# Fitting a nanobody to the helices of a FIVAR domain

The surface covered by this nanobody was a helical face of a FIVAR domain-containing protein from Bacillales. It offered a greasy strip of isoleucine and valine, bordered by asparagines, glutamines, threonines and a few charges. In the starting model, CDR2 and the nearby framework lay over the strip, while CDR1 and CDR3 reached the polar residues. All structures and binding outcomes here are computer predictions, with outcomes based on a model's assessment of the interface.

Target sequence: IANEADPTQGMTTDTANSYKSKKREAEDEIQKAQQIINNGDATEQQITTETNRVNQAINALNKAKNDLRADKSQLEHAYNQLIQNVDTNDKK

Starting nanobody: QVQLQESGGGLVQAGGSLRLSCAASGTISSNDAMGWYRQAPGKEREFVATIVVLGIALYADSVKGRFTISRDNAKNTVYLQMNSLKPEDTAVYYCAVIDADRDPDSDDSVYWGQGTQVTVSS

Folding the sequences together gives this model.
Amino acid sequence: IANEADPTQGMTTDTANSYKSKKREAEDEIQKAQQIINNGDATEQQITTETNRVNQAINALNKAKNDLRADKSQLEHAYNQLIQNVDTNDKK
Amino acid sequence: QVQLQESGGGLVQAGGSLRLSCAASGTISSNDAMGWYRQAPGKEREFVATIVVLGIALYADSVKGRFTISRDNAKNTVYLQMNSLKPEDTAVYYCAVIDADRDPDSDDSVYWGQGTQVTVSS
Repeated sequence: IANEADPTQGMTTDTANSYKSKKREAEDEIQKAQQIINNGDATEQQITTETNRVNQAINALNKAKNDLRADKSQLEHAYNQLIQNVDTNDKK
Repeated sequence: QVQLQESGGGLVQAGGSLRLSCAASGTISSNDAMGWYRQAPGKEREFVATIVVLGIALYADSVKGRFTISRDNAKNTVYLQMNSLKPEDTAVYYCAVIDADRDPDSDDSVYWGQGTQVTVSS
């Protein structure tokens, strides 16, 4: 009945998966944008719209990268607190 | 509410170089994309280069390898270094800022400068 999963394990996996997903999406959008730019029939508005989509995909990737970095930092902090608590508890 | 000020245009001989600058002021975010378009007489405005967040750049094939786009986020300024200039590069060059928070399909997602003339003589 205990439902106590490690509170940090899901965060690291979820943020890593989000980062990989956003990276793939950004790479796909960049490739699409280059193909549209190289297409002689593309209008100014089509190129501008696709540029905005690339920019938004990169913004999402940057946020996912920051979330991954923060999770790793919180995991390191939690580990350090655990080690500190073990040292204190060993005295009793 | 974005104001764009282009500079650096002028007359140059073929094979020469120019560096365009565009300073953005007003309500602008470092997450916005910035870029350059150009319009030669009698032609539709065409894409030249854009730089998106994290410094990723996209170029039209006609300028790839000769032009380099860069930005200084602290100054909200985008640059276009134009090398090996050709007479076909003669145009009015427009700075553009694409609002990262707007719907990509919206007509009002892009702010335009007034343009700066680049003339490349043969």

Numbering runs sequentially along each chain, not by an antibody scheme. Every replacement was made in the nanobody, and each candidate was built from and compared with the parent sequence, the best design up to that point.

## The loops along the central helix

The first candidate combined N31V and A33I in CDR1. N31 had made backbone hydrogen bonds to target N55 and N59 and rested against the latter, while A33 lay against target N55. The modelled interaction got weaker, and no reliable pose emerged. Branched, greasy side chains may have suited this polar patch poorly.

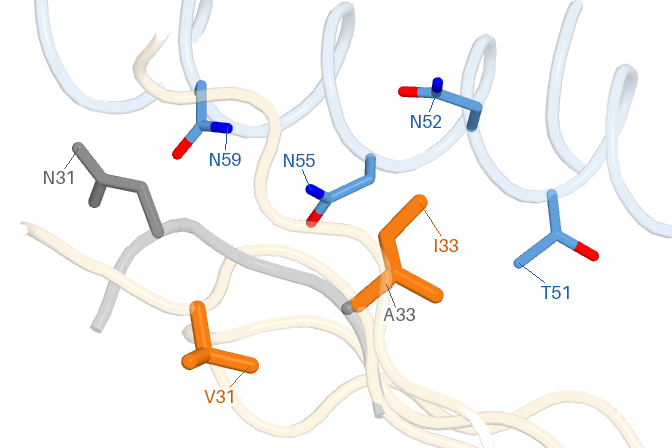
N31V and A33I are laid onto the parent's pose near target T51, N52, N55 and N59, with old side chains gray, new ones orange and target residues blue. Throughout, dashed lines are the polar contacts of just the one model drawn; the text counts only contacts that most of the models share.

Next came D32T and L54I. D32 had only grazed target N55, whereas L54 in CDR2 leaned on target I58 and N62. The pair was expected to hurt binding, and the model could not place the nanobody with confidence. Isoleucine branches closer to the backbone than leucine, which might have strained the loop, though D32T could equally have been responsible.

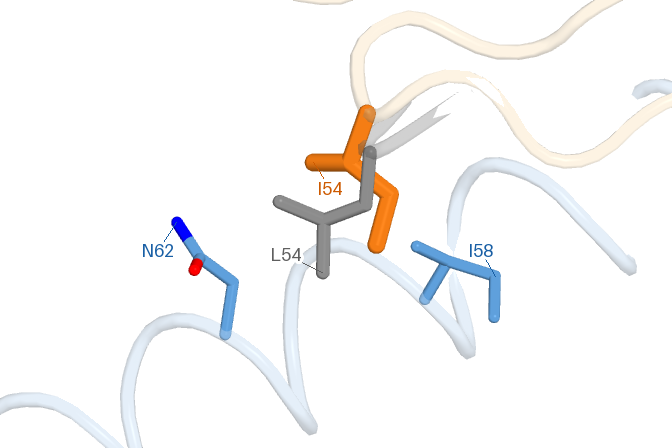
L54I is shown beside target I58 and N62.

In CDR3, I98L was paired with D103N. I98 had nestled among target T48, T51 and N52, and D103 brushed target N52. Predicted binding weakened, with no dependable pose to inspect. Both replacements were conservative, so precise shape at 98 or charge at 103 may have mattered.

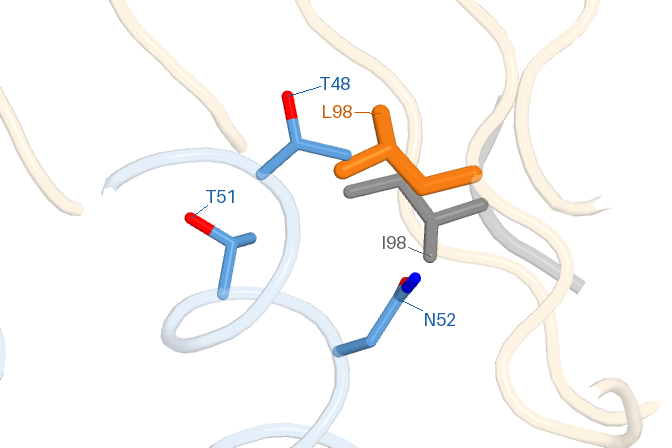
I98L is shown with target T48, T51 and N52.

L54K was then tried with D103N, changing the leucine against target I58 and N62 and the aspartate at the edge of target N52. This was expected to hurt, and the docking was again uncertain. Lysine would have brought a charge to a partly greasy site, but its effect could not be separated from that of D103N.

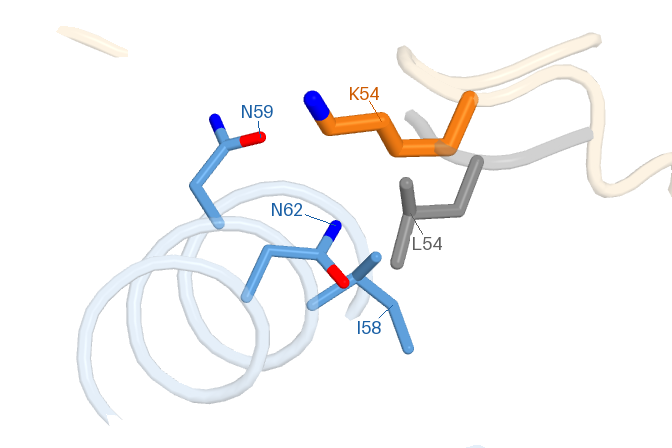
L54K is shown near target I58, N59 and N62.

Another candidate carried R102A and S109N in CDR3. R102 had hydrogen-bonded to target Q56 through the backbone, and S109 barely reached target N52. The modelled interaction got stronger, and both replacements entered the parent sequence. A102 kept the backbone bond and added one to target N52, while N109 stayed peripheral and framework R45 lost its packing against target E44. The arginine side chain was apparently dispensable, and removing it may have let the loop settle, although neither replacement was tested alone.

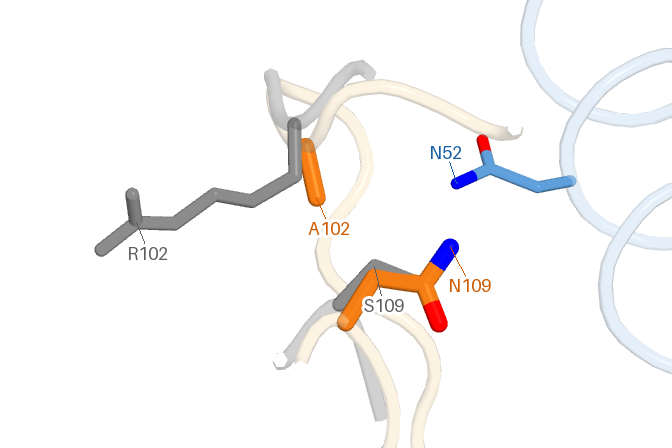
R102A and S109N are shown with target N52.

L54H and D101F followed, replacing the leucine on target I58 and N62 and an aspartate that skimmed target Q56. Together they weakened the modelled interaction. H54 hydrogen-bonded to target N62 but left target I58, and F101 found no steady partner. Among other shifts, A102 lost its bond to target N52. The new polar contacts perhaps failed to repay the lost hydrophobic one.

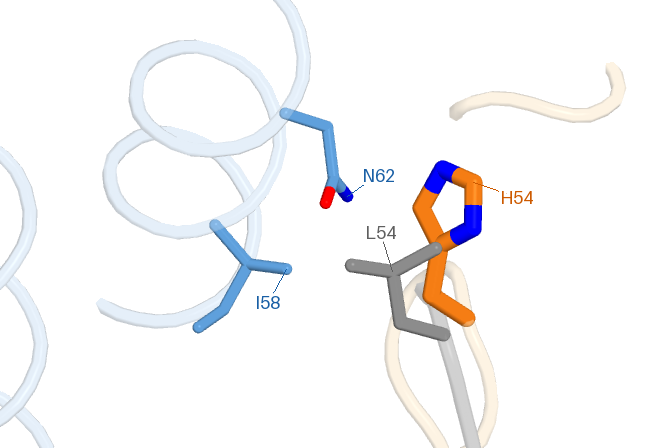
L54H is shown beside target I58 and N62.

The next candidate joined Y59T to I98V. Y59 had lightly touched target Q34 and I37, and I98 sat against target T48, T51 and N52. Predicted binding fell sharply, and no trustworthy pose remained. Both side chains shrank, which may have removed support from separate parts of the binding face.

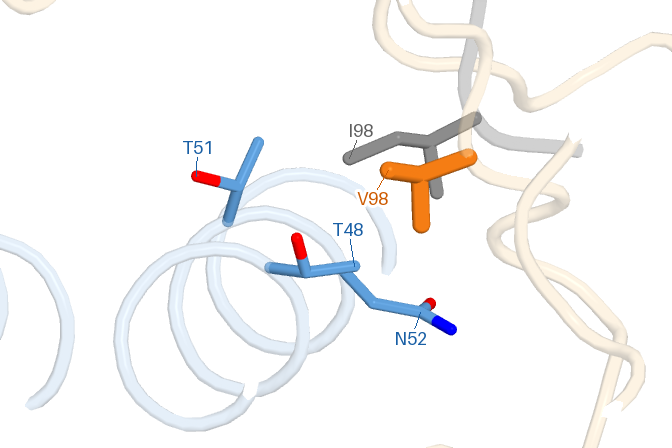
I98V is shown with target T48, T51 and N52.

P104Y and S106R altered the later part of CDR3. P104 had lain across target N52, R53 and Q56, with a backbone bond to target T49, while S106 just reached target Q45. The changes were expected to hurt, and the model settled on no convincing arrangement. Losing proline may have loosened the loop, or the added positive charge may have been unwelcome near target R53.

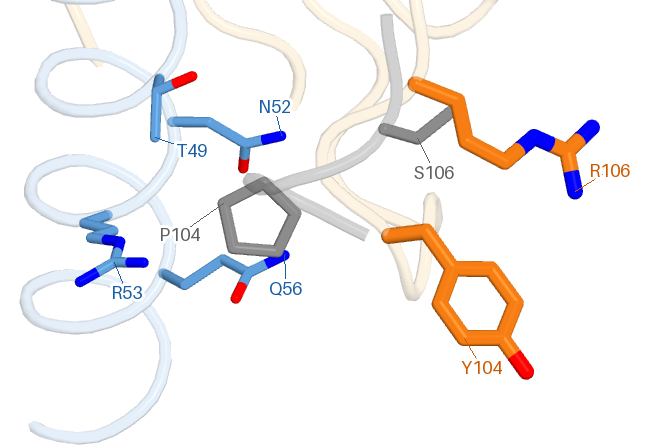
P104Y and S106R are laid onto the parent's pose near target T49, N52, R53 and Q56.

## The hydrophobic strip and its borders

N31D was combined with V52F. In the parent sequence, N31 had a backbone bond to target N55 and rested on target N59, while V52 touched target V54 and N55. The modelled interaction got much stronger, and both replacements were carried forward. F52 spanned target T51, V54, N55 and I58, and D31 made backbone bonds to target N55 and N59. Neighbouring V53 traded its contacts with those asparagines for one with target N62. The ring plausibly filled space that valine had left empty, though D31 may have shared the credit.

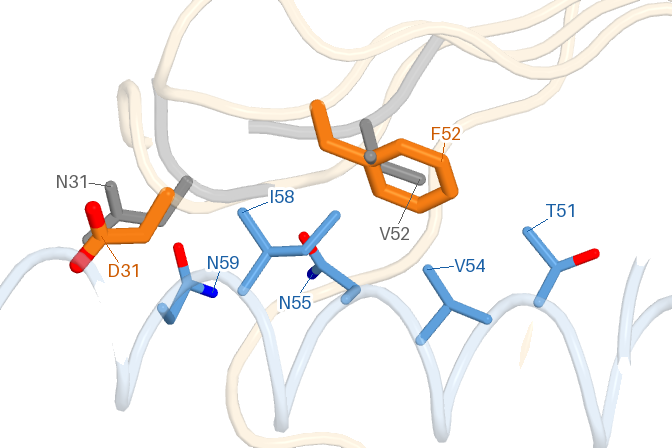
V52F and N31D are shown with target T51, V54, N55, I58 and N59.

F52S and A100L came next, exchanging that broadly packed ring and an alanine that skirted target N55, Q56 and N59. They were expected to hurt badly, and the pose became unreliable. Serine probably left a hollow over the strip, and leucine may have crowded CDR3.

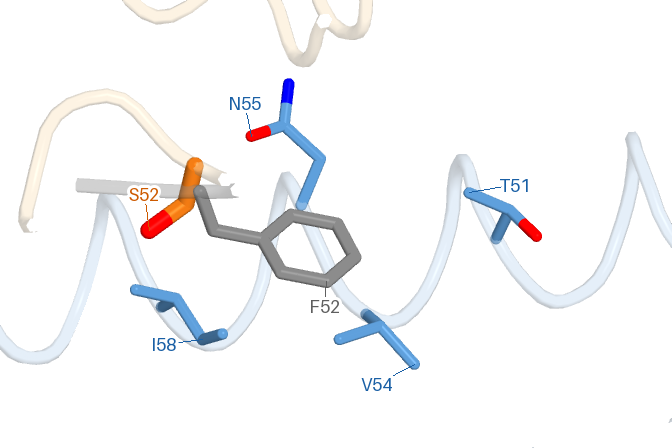
F52S is laid onto the parent's pose near target T51, V54, N55 and I58.

Y59F and D107S changed a tyrosine that now had a backbone bond to target Q34 and an aspartate with little hold on target Q45. Predicted binding stayed about the same, so the parent sequence was retained. F59 preserved the bond, S107 remained marginal, and nanobody K64 gained a hydrogen bond to target Q34. The tyrosine hydroxyl seemed unnecessary.

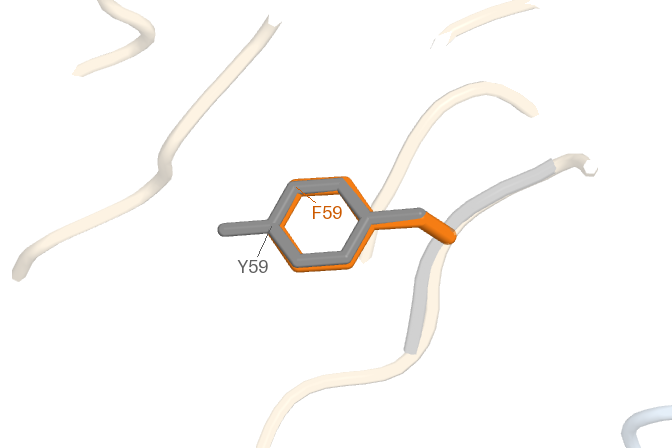
Y59F is shown with no target residue close enough to be drawn.

Y59T was then paired with I98E, affecting the residue bonded to target Q34 and the isoleucine against target T51 and N52. A much weaker modelled interaction resulted. T59 had no steady contact, while E98 kept target T51, left N52 and made a backbone bond to target N55. D31 lost its own bond to that asparagine. Burying a carboxylate could have been costly, as could losing the ring at 59.

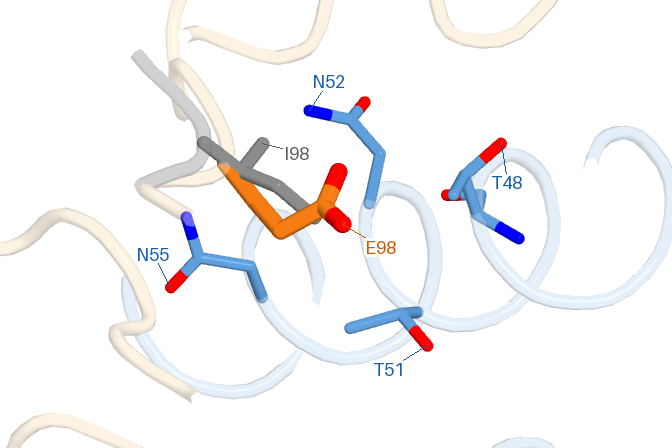
I98E is shown with target T48, T51, N52 and N55.

In CDR2, L54R accompanied I56L. L54 had by now settled against target L61 and N62, and I56 against target I58. This pair was expected to hurt considerably. R54 touched target I58 and hydrogen-bonded to N62, but left L61 and came close to target K65. L56 reached target I30 as well as I58. Repulsion between arginine and lysine may have outweighed those gains.

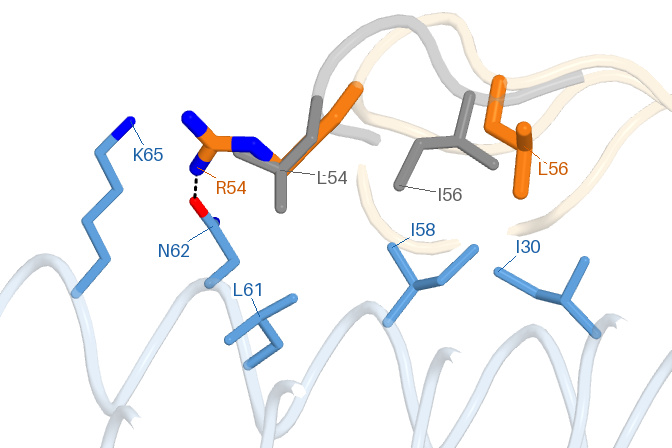
L54R and I56L are shown with target I30, I58, L61, N62 and K65.

L58Y and D103L replaced a leucine seated on target I37 and V54 and the aspartate that brushed target N52. The modelled interaction got far weaker. Y58 added contact with target A33 and a hydrogen bond to target T51, while L103 stayed peripheral. However, nanobody Y37, V53 and Y59 lost their respective holds on target I47, I58 and Q34. The larger ring may have displaced its neighbours, or CDR3 may have needed its aspartate.

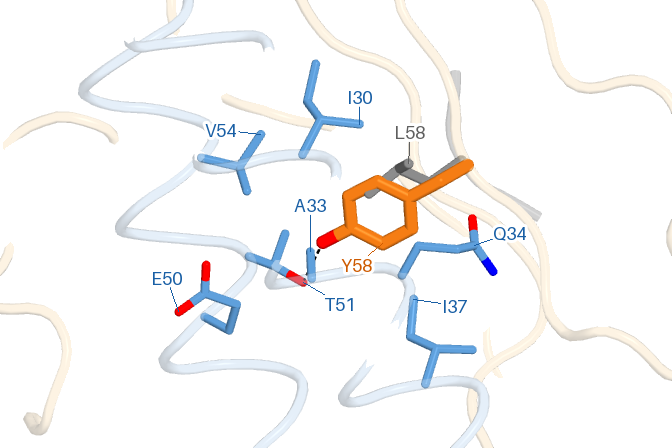
L58Y is shown among target I30, A33, Q34, I37, E50, T51 and V54.

V53M and A102P changed the valine against target I58 and N62 and the alanine with a backbone bond to target Q56. They were expected to make little difference, and neither was kept. M53 retained only target N62, but nanobody L54 picked up target I58. P102 had no steady contact, and P104 lost its bond to target T49. The contacts did not explain why these losses cost so little.

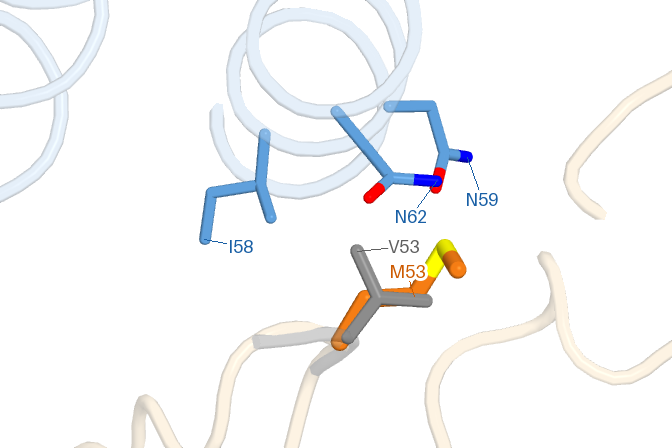
V53M is shown near target I58, N59 and N62.

F52Y was tried with N109L. F52 had covered target T51, V54, N55 and I58, while N109 hovered near target T48, T49 and N52. Predicted binding declined. Y52 kept the same partners, and L109 made no lasting contact. The contacts offered little explanation, though a hydroxyl may have been awkward to bury in the strip.

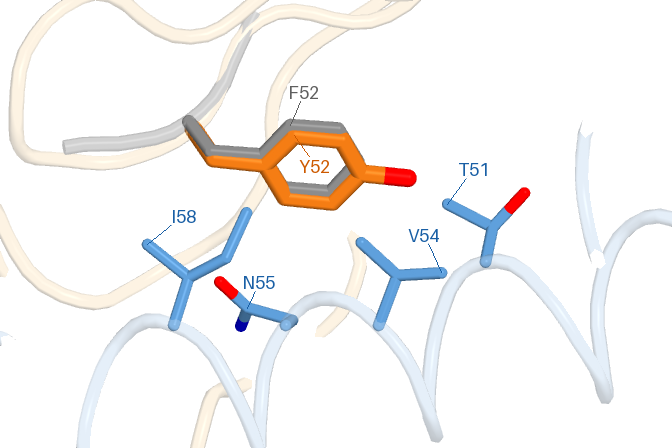
F52Y is shown with target T51, V54, N55 and I58.

F52S was also combined with D103N, removing the ring over target T51, V54, N55 and I58 and the charge beside target N52. The modelled interaction weakened greatly. S52 touched only target I58, N103 had no steady partner, and nanobody V53 lost target I58 and N62. Both serine candidates fared poorly, suggesting that position 52 needed bulk, although neither isolated it.

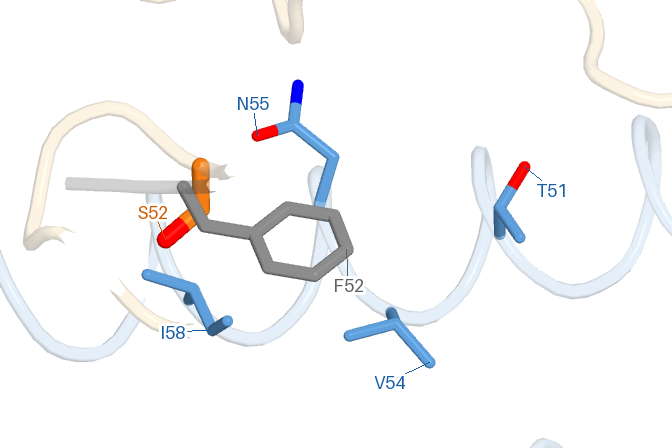
F52S is shown with target T51, V54, N55 and I58.

## The interface as a whole

The best design carried N31D, V52F, R102A and S109N. Its predicted binding was far stronger than that of the starting nanobody, and its interface was modelled with confidence.

Final nanobody: QVQLQESGGGLVQAGGSLRLSCAASGTISSDDAMGWYRQAPGKEREFVATIFVLGIALYADSVKGRFTISRDNAKNTVYLQMNSLKPEDTAVYYCAVIDADADPDSDDNVYWGQGTQVTVSS

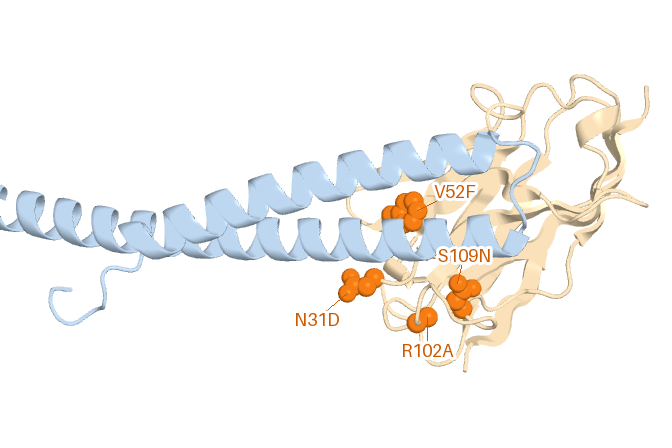
The whole final complex is shown with the target pale blue, the nanobody pale orange and side chains that differ from the start as orange spheres.

The predictions favored hydrophobic coverage of the target's strip. The nanobody supplied phenylalanine at 52 over target T51, V54, N55 and I58, flanked by aliphatic V53, L54, I56 and L58, with I98 against target T51 and N52. At 59, either tyrosine or phenylalanine served.

Along the polar border, the favored design used backbone hydrogen bonds from D31, a small A102 and P104. Salt bridges joined nanobody D105 to target R53 and nanobody R45 to target E44, while framework Y37 and F47 covered target I47. These last four nanobody positions were never varied.

Since replacements came in pairs, the cautions remain tentative. The predictions argued against serine or tyrosine at 52, threonine at 59, positive charge at 54 near target K65, and disturbing L58, I98, D103 or P104. They favored close hydrophobic fit over extra side-chain hydrogen bonds that came at the expense of existing packing.